A binder for this site on a cyclic nucleotide-binding domain-containing protein has two kinds of chemistry to satisfy. Near the target's N terminus, hydrophobic side chains lie beside an acidic loop, while a helix later in the chain mixes charged, polar and nonpolar groups. The binder, here a nanobody, must pay for the water it displaces from both.

Target sequence: MDLLEIFSDSEDLVDFPAGSVIITEGQEGDLMYVVMDGEAVISLKEKELATAGPGEIIGEMALINSEIRSATVTARTDCTLAQIDQKSFESLLRYVPDFSMHVMNVLANRLQTAYDLIE

Starting nanobody: EVQLVESGGRLVRTGGSLRLSCAASGFTDGIHIMGWFRQAPGKEREVVAAIFRKSNVSWHADFVKGRFTISRDNAKNTVYLQMNSLKPEDTAVYYCAADAGDPSRGGRYYDYWGQGTQVTVSS

The predicted pose of the binder on its target:
């Protein structure tokens, strides 16, 4: 699944300068994003959990099972993100083959990383 | 109700190019995704490409990547499929499809379908 190709001509792009907060843990959220350029850091309680670079998704948890952000996402570099609202997320799941498996793989990998941080 | 009309299918030689069009008419305001499908004789219908009308986000099947490109012109309620580097294996009836999120049509990915346009690629 090549999300950079899928979103290459998106008309829903937004920019975040380096150091800005894209998503704040504990707040309500109704958007997810694809990183088109740059790098973002995913953290919880100031502990880095993961990074997301070009072609990777952030913020999907709020669209899947709750409206509450489970982590903070900060732009490490200047970032360009493609925005995905709830309706578009549901349409991607239904009408773009393998998108659901891609999201599940991202979640599985992030869960495994969280397991590795437990000591 | 939405009606879809494909056009542009014809005979072309291997390596040639062809552009298909699909014009949507009727109550089109609710259409949020359109796509191209194809069906060769004796084979199941398969998705070729899809495009979201508002965001312009698009997806292409692996077997056509680098060769086919879906695009749209919302002012004309039309989607296109630009087909380059055509192969005999691309011979099929090509269908345009649209989804307006109509729950009464149940279980289907796409609510509305065109009649199809024949593409034939010769050696």
């Amino acid at each position: 699944m090549d999300l950079l190709e899928i979103f290459s001509d998106s008309e829903d792009l937004v920019d975040f300068p380096a150091g800005s907060v894209i998503i704040t843990e504990g707040q309500e959220g109704d958007l997810m994003y694809v990183v088109m350029d740059g790098e973002a850091v995913i953290s919880l309680k100031e502990k880095e959990l993961a990074t997301a670079g070009p072609g990777e998704i952030i913020g999907e948890m709020a669209l899947i099972n709750s409206e509450i952000r489970s982590a903070t996402v900060t732009a490490r570099t200047d970032c360009t993100l493609a925005q995905i609202d709830q309706k578009s997320f549901e349409s991607l799941l239904r009408y773009v083959p393998d998108f659901s498996m891609h999201v599940m793989n991202v979640l599985a990998n992030r869960l495994q990383t969280a397991y590795d941080l437990i000591e | 109700e939405v009606q879809l009309v494909e056009s542009g299918g014809r005979l072309v030689r291997t390596g040639g190019s062809l552009r298909l069009s699909c014009a949507a008419s009727g109550f089109t305001d609710g259409i949020h995704i359109m796509g191209w499908f194809r069906q060769a004789p004796g084979k199941e219908r398969e998705v070729v490409a899809a495009i979201f009308r508002k965001s312009n986000v698009s997806w292409h099947a692996d077997f056509v990547k680098g060769r086919f490109t879906i695009s749209r012109d919302n002012a004309k309620n039309t989607v296109y499929l630009q087909m380059n580097s055509l192969k005999p294996e691309d011979t099929a009836v090509y269908y345009c499809a649209a989804d307006a999120g109509d729950p009464s049509r149940g279980g289907r990915y796409y609510d509305y379908w065109g009649q199809g346009t024949q593409v034939t690629v010769s050696s």

All structures and binding effects described here are inferred by computation rather than measured. Residues are numbered sequentially along each chain, not by an antibody convention, and belong to the binder unless assigned to the target.

At the start, CDR2 runs alongside target residues I6 to E11 and also reaches the target helix spanning K87 to Y95. CDR1 and CDR3 meet that same helix, while framework residues K65 and R72 form salt bridges with target E5 and E11.

## Variant 1: H32I and N56Y

If H32I and N56Y are made together, binding is likely to be poorer than at the start. In CDR1, H32 rests against target K87 and Y95 and hydrogen bonds to target S91. In CDR2, N56 bonds to the backbone of target D9 and touches target E11. The variant cannot be placed on the target with confidence, and neither replacement can be blamed alone. The start remains the running best.

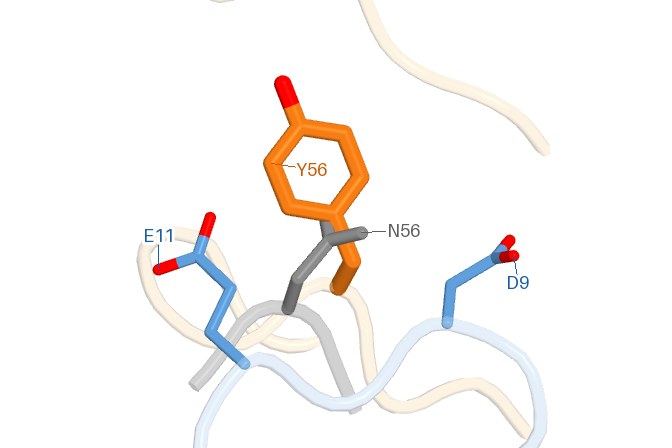
N56Y near target D9 and E11, with the old side chain gray, the new one orange and target residues blue. Throughout, dashed lines are the polar contacts of just the one model drawn; the text goes by what most predictions agree on, which may be fewer bonds.

## Variant 2: V57A

The predicted binding outcome for V57A, compared with the running best, is a large gain. Both side chains at this CDR2 position lie against target I6 and F7. Elsewhere, H32 gains a hydrogen bond and packing with target S88, and I33 reaches target S91, although D99 loses its hydrogen bond to target Y95. The smaller alanine may let the binder settle more closely. V57A is carried forward.

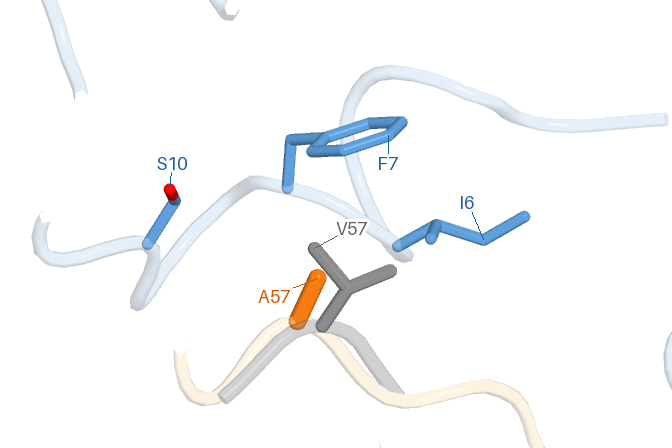
V57A beside target I6, F7 and S10.

## Variant 3: S58V

As a result of S58V, predicted affinity is lost. This CDR2 residue pairs its backbone with that of target I6, and valine preserves the hydrogen bond. It adds no contact, however, and N56 no longer rests on target E11. A branched, nonpolar side chain may be poorly suited to the edge of the acidic loop. Serine stays.

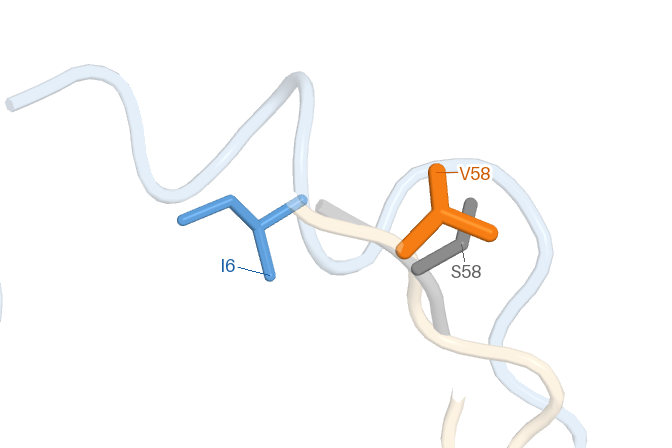
S58V beside target I6.

## Variant 4: N56W

A change is made to the binder: N56W. The computed outcome is a steep decline in binding. Asparagine lies against target E11 in the running best, whereas the tryptophan variant yields no reliable arrangement of the complex. The bulky ring probably cannot fit where CDR2 approaches the target loop, a reading consistent with the earlier variant containing tyrosine here. N56 is retained.

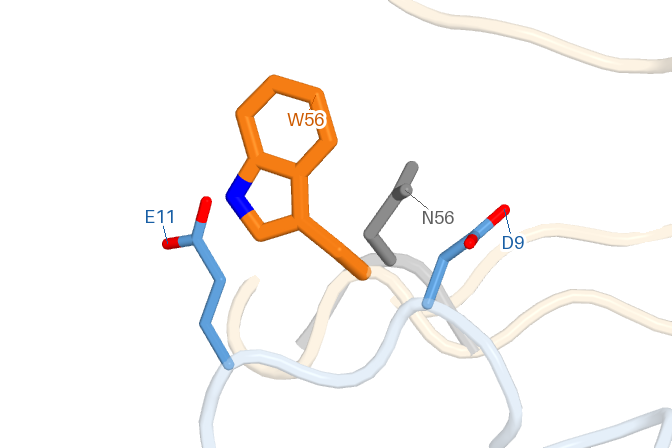
N56W with target D9 and E11.

## Variant 5: F52L and S58K

With F52L and S58K, both in CDR2, the binder is predicted to grip the target better. F52 contacts target S88, S91 and L92, and leucine keeps the first and last of these. K58 preserves the backbone bond to target I6 and adds a salt bridge to target D9. Meanwhile H32 loses target S88, and A97 loses target Y95. The new charge pair plausibly helps, but this comparison cannot divide the credit. Both replacements enter the running best.

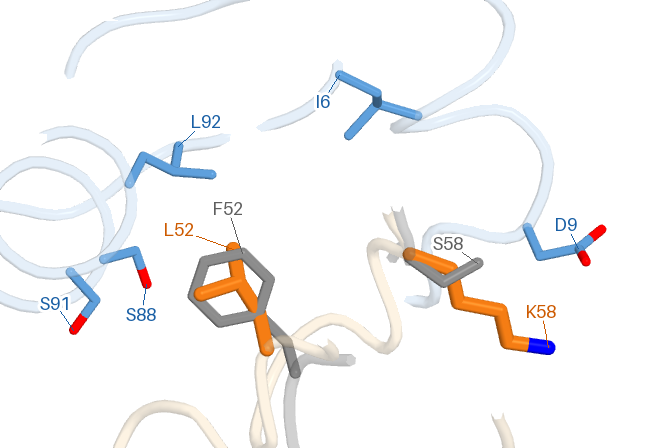
F52L and S58K with target I6, D9, S88, S91 and L92.

## Variant 6: L52F

If L52F is made, restoring phenylalanine while keeping K58, binding is likely to be poorer. The ring regains target S91 alongside target S88 and L92, so touching more residues does not ensure a better fit. This reversal isolates position 52 and supports a contribution from leucine itself, perhaps because its shape sits more easily against the helix. L52 stays.

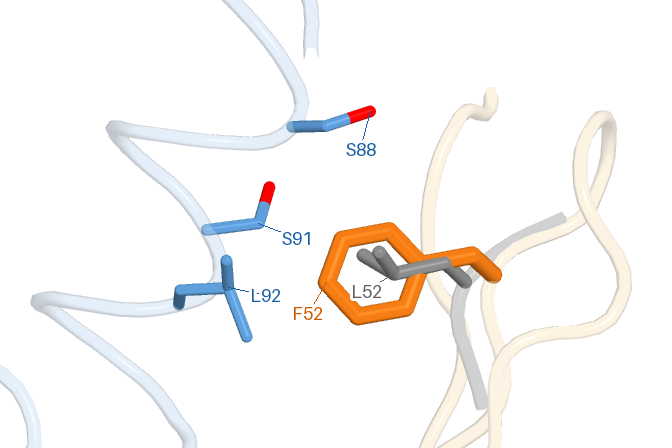
L52F against target S88, S91 and L92.

## Variant 7: H32N

For H32N, the modelled outcome relative to the running best is a gain. By this stage, the CDR1 histidine only leans on target K87. Asparagine keeps that contact and hydrogen bonds to both the backbone of target K87 and target S91. Its compact amide, which offers a donor and an acceptor, seems well matched to these partners. In CDR3, A97 regains target Y95 and D99 forms a salt bridge with target R94. H32N is carried forward.

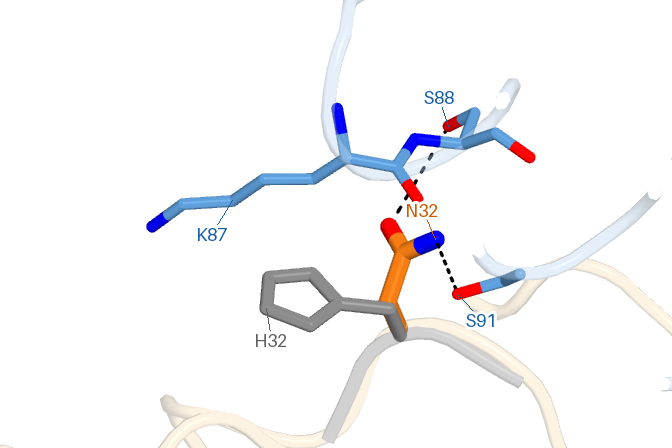
H32N with target K87, S88 and S91.

## Variant 8: I33R

As a result of I33R, much of the predicted affinity is lost. Isoleucine in CDR1 nestles against target S91 and Y95; with arginine, no dependable binding geometry emerges. A long, charged side chain probably both crowds this spot and costs too much to remove from water. The running best keeps I33.

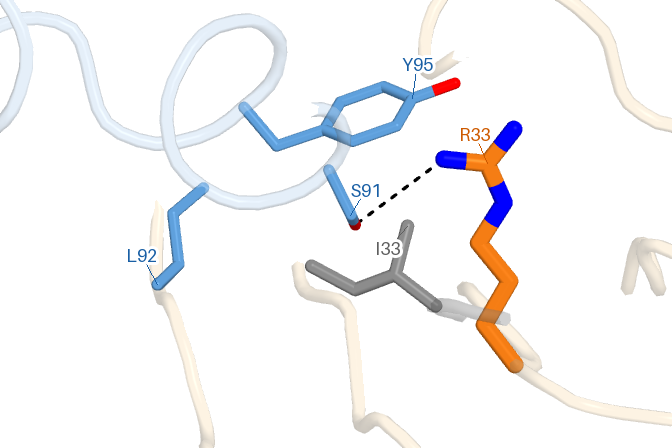
I33R near target S91, L92 and Y95.

## Variant 9: L52V

The binder receives the replacement L52V, and the expected outcome is a decline in binding. Leucine spans target S88 and L92, but valine, one carbon shorter, reaches only the latter. Taken with the phenylalanine result, this suggests a preferred size and shape at position 52, with leucine between the two alternatives. Leucine is kept.

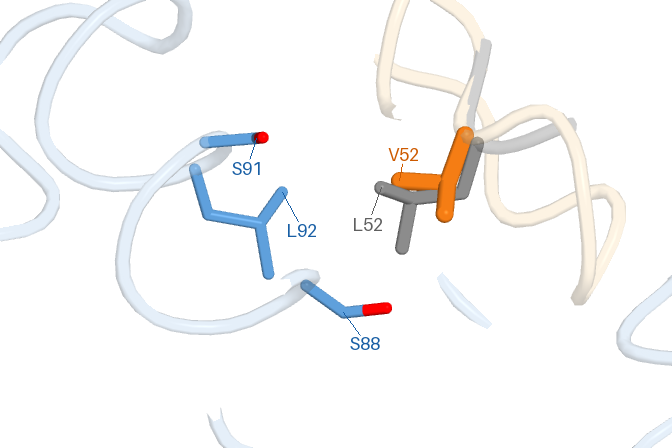
L52V against target S88, S91 and L92.

## Variant 10: A97L

With A97L, the binder is predicted to hold the target about as well as before. Either side chain at this CDR3 position touches target Y95. With leucine, however, that tyrosine loses its contact with A50 and its hydrogen bonds to the backbones of A98 and D99. The added nonpolar bulk may compensate for what it displaces. A97 remains.

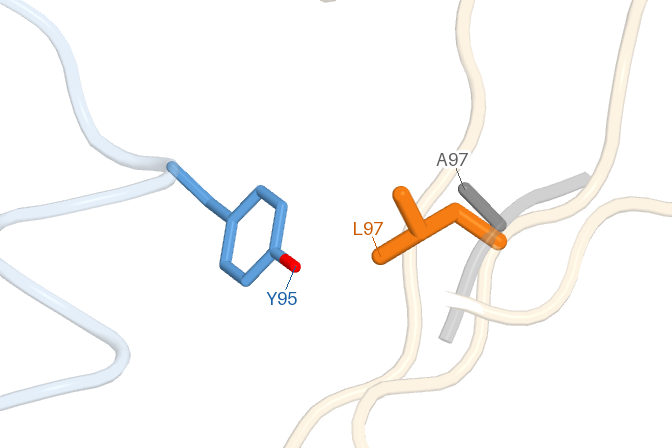
A97L beside target Y95.

## Variant 11: K54H

If K54H is made, binding is likely to be comparable. Lysine and histidine at this CDR2 position both merely graze target E11. Although the nearby loop is acidic, K54 forms no salt bridge with it, which may explain why giving up the charge matters so little. The replacement is not adopted.

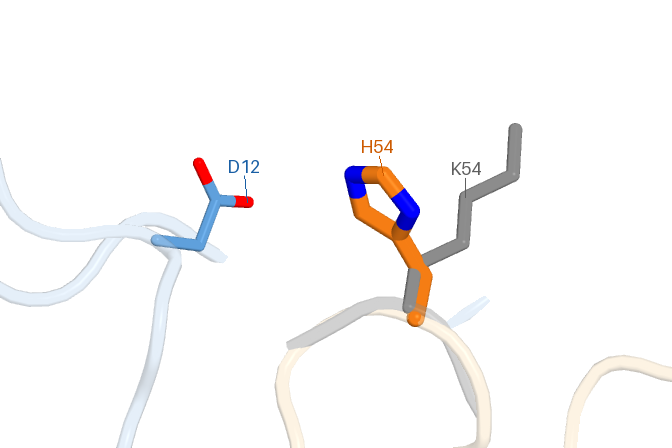
K54H near target D12.

## Variant 12: Y109H

Set against the running best, the computed outcome for Y109H is a wash. Both rings at this CDR3 position lie against target K87, and histidine adds a hydrogen bond to target E90. Such a bond replaces bonds that both partners could make with water, so its net value may be small. Y109 stays.

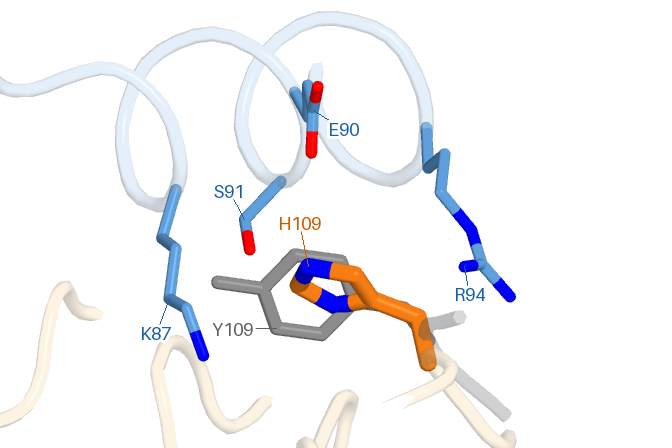
Y109H with target K87, E90, S91 and R94.

## Variant 13: D99I

As a result of D99I, predicted affinity is neither gained nor lost. In CDR3, D99 hydrogen bonds to target S91, pairs with the charge of target R94 and makes a backbone hydrogen bond to target Y95, while packing against the latter two. Isoleucine touches all three without the polar bonds. Nonpolar contact and easier removal from water may balance their loss. D99 is retained.

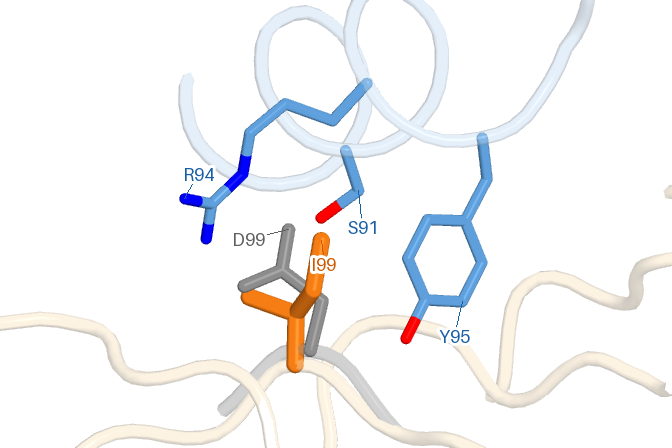
D99I with target S91, R94 and Y95.

## Variant 14: D111W

A change is made in CDR3: D111W. The predicted outcome is a decline in binding. Aspartate forms a salt bridge with target R94 and a hydrogen bond with target Y95. Tryptophan lies against both and still bonds to the tyrosine, but cannot supply the negative charge. The extra packing apparently fails to repay the lost salt bridge, and D111 stays.

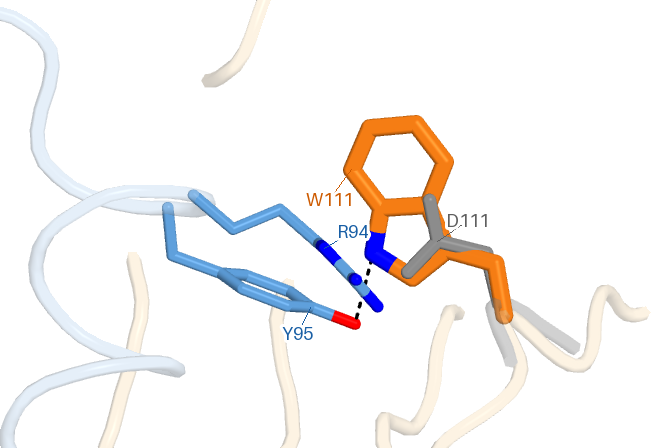
D111W beside target R94 and Y95.

## Variant 15: A98V

With A98V, the modelled grip on the target is about the same. This CDR3 residue hydrogen bonds to target Y95 through its backbone, which valine can do just as alanine does. D111 gains some packing against the same tyrosine, without evident benefit. The running best is unchanged.

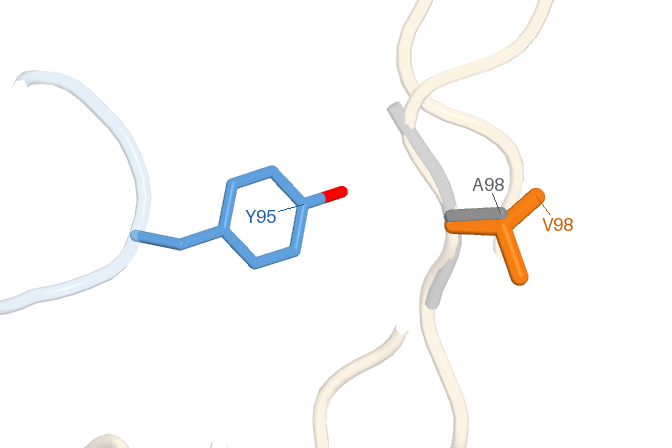
A98V beside target Y95.

## Variant 16: N32L

If N32L is made, binding is likely to be far poorer. Leucine resembles asparagine in outline and still touches target K87, but loses the hydrogen bonds to that residue's backbone and to target S91. A50, L52 and Y109 also lose their respective contacts with target Y95, S88 and K87. The amide's bonds therefore seem to help seat all three CDRs against the helix. N32 is kept.

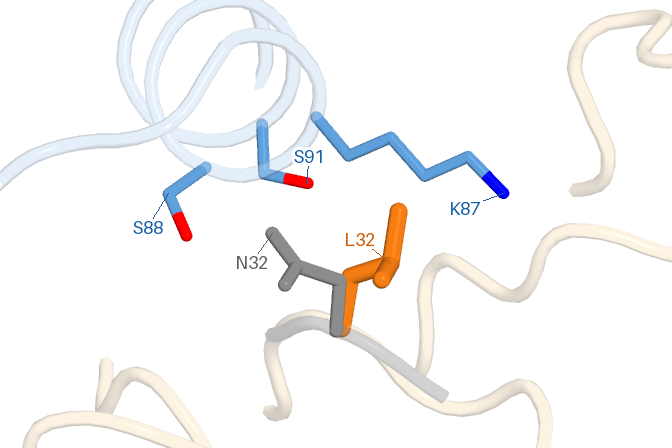
N32L with target K87, S88 and S91.

## Variant 17: G101Y

The predicted outcome for G101Y, with the running best as reference, is a wash. Neither glycine nor tyrosine at this CDR3 position makes lasting contact with the target, so the added ring presumably has nothing to engage. G101 remains.

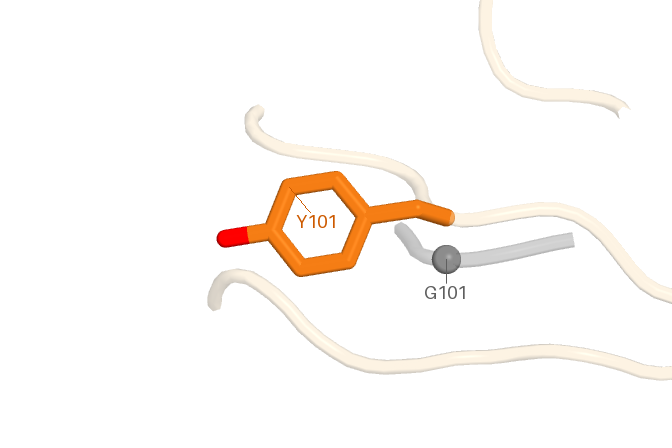
G101Y, with no target residue near enough to be drawn.

## Variant 18: K58E

As a result of K58E, computed affinity falls sharply. The backbone bond to target I6 survives, but the salt bridge to target D9 gives way to two negative charges close together. N56 also loses its bond to the backbone of target D9, and a new salt bridge from K54 to target D85 does not make up the deficit. Repulsion is the likely cause, which supports a useful role for lysine's charge. K58 stays.

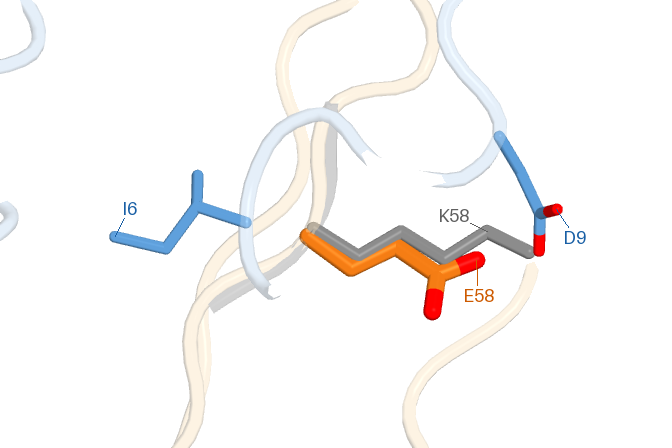
K58E with target I6 and D9.

## What the target wants from a binder

The best design overall is variant 7, which carries H32N, F52L, V57A and S58K. It is predicted to bind far better than the start, and its interface is modelled with confidence.

Final sequence: EVQLVESGGRLVRTGGSLRLSCAASGFTDGINIMGWFRQAPGKEREVVAAILRKSNAKWHADFVKGRFTISRDNAKNTVYLQMNSLKPEDTAVYYCAADAGDPSRGGRYYDYWGQGTQVTVSS

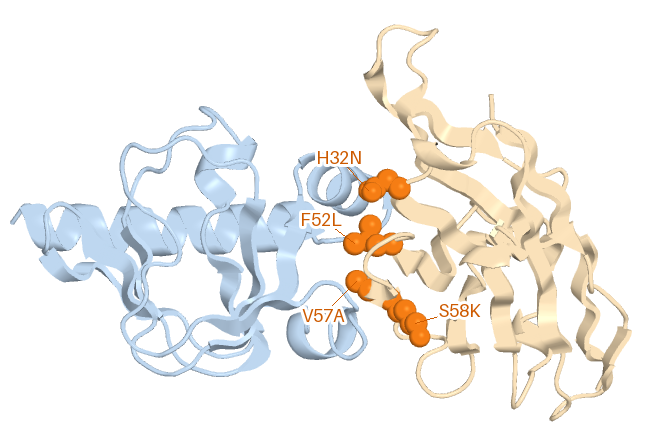
The whole final complex, with the target pale blue, the binder pale orange and side chains that differ from the start as orange spheres.

Against the target helix, the predictions favor a compact hydrogen-bonding amide at binder position 32, a nonpolar isoleucine at 33 and a medium-sized leucine at 52. Target Y95 is surrounded by I33, F37, A50 and CDR3, while an acidic side chain at 111 is preferred to tryptophan beside target R94.

Along the target's N-terminal segment, they favor asparagine at 56, a small alanine at 57 and a positive charge at 58 facing target D9. Backbone bonds from S55 and K58, packing by W59 and V47, and the salt bridges of K65 and R72 complete this side of the modelled interface.

The replacements tried at 54, 97, 98, 99, 101 and 109 make little predicted difference. Those to avoid are leucine at 32, arginine at 33, phenylalanine or valine at 52, a bulky ring at 56 or 111, and valine or, above all, a negative charge at 58.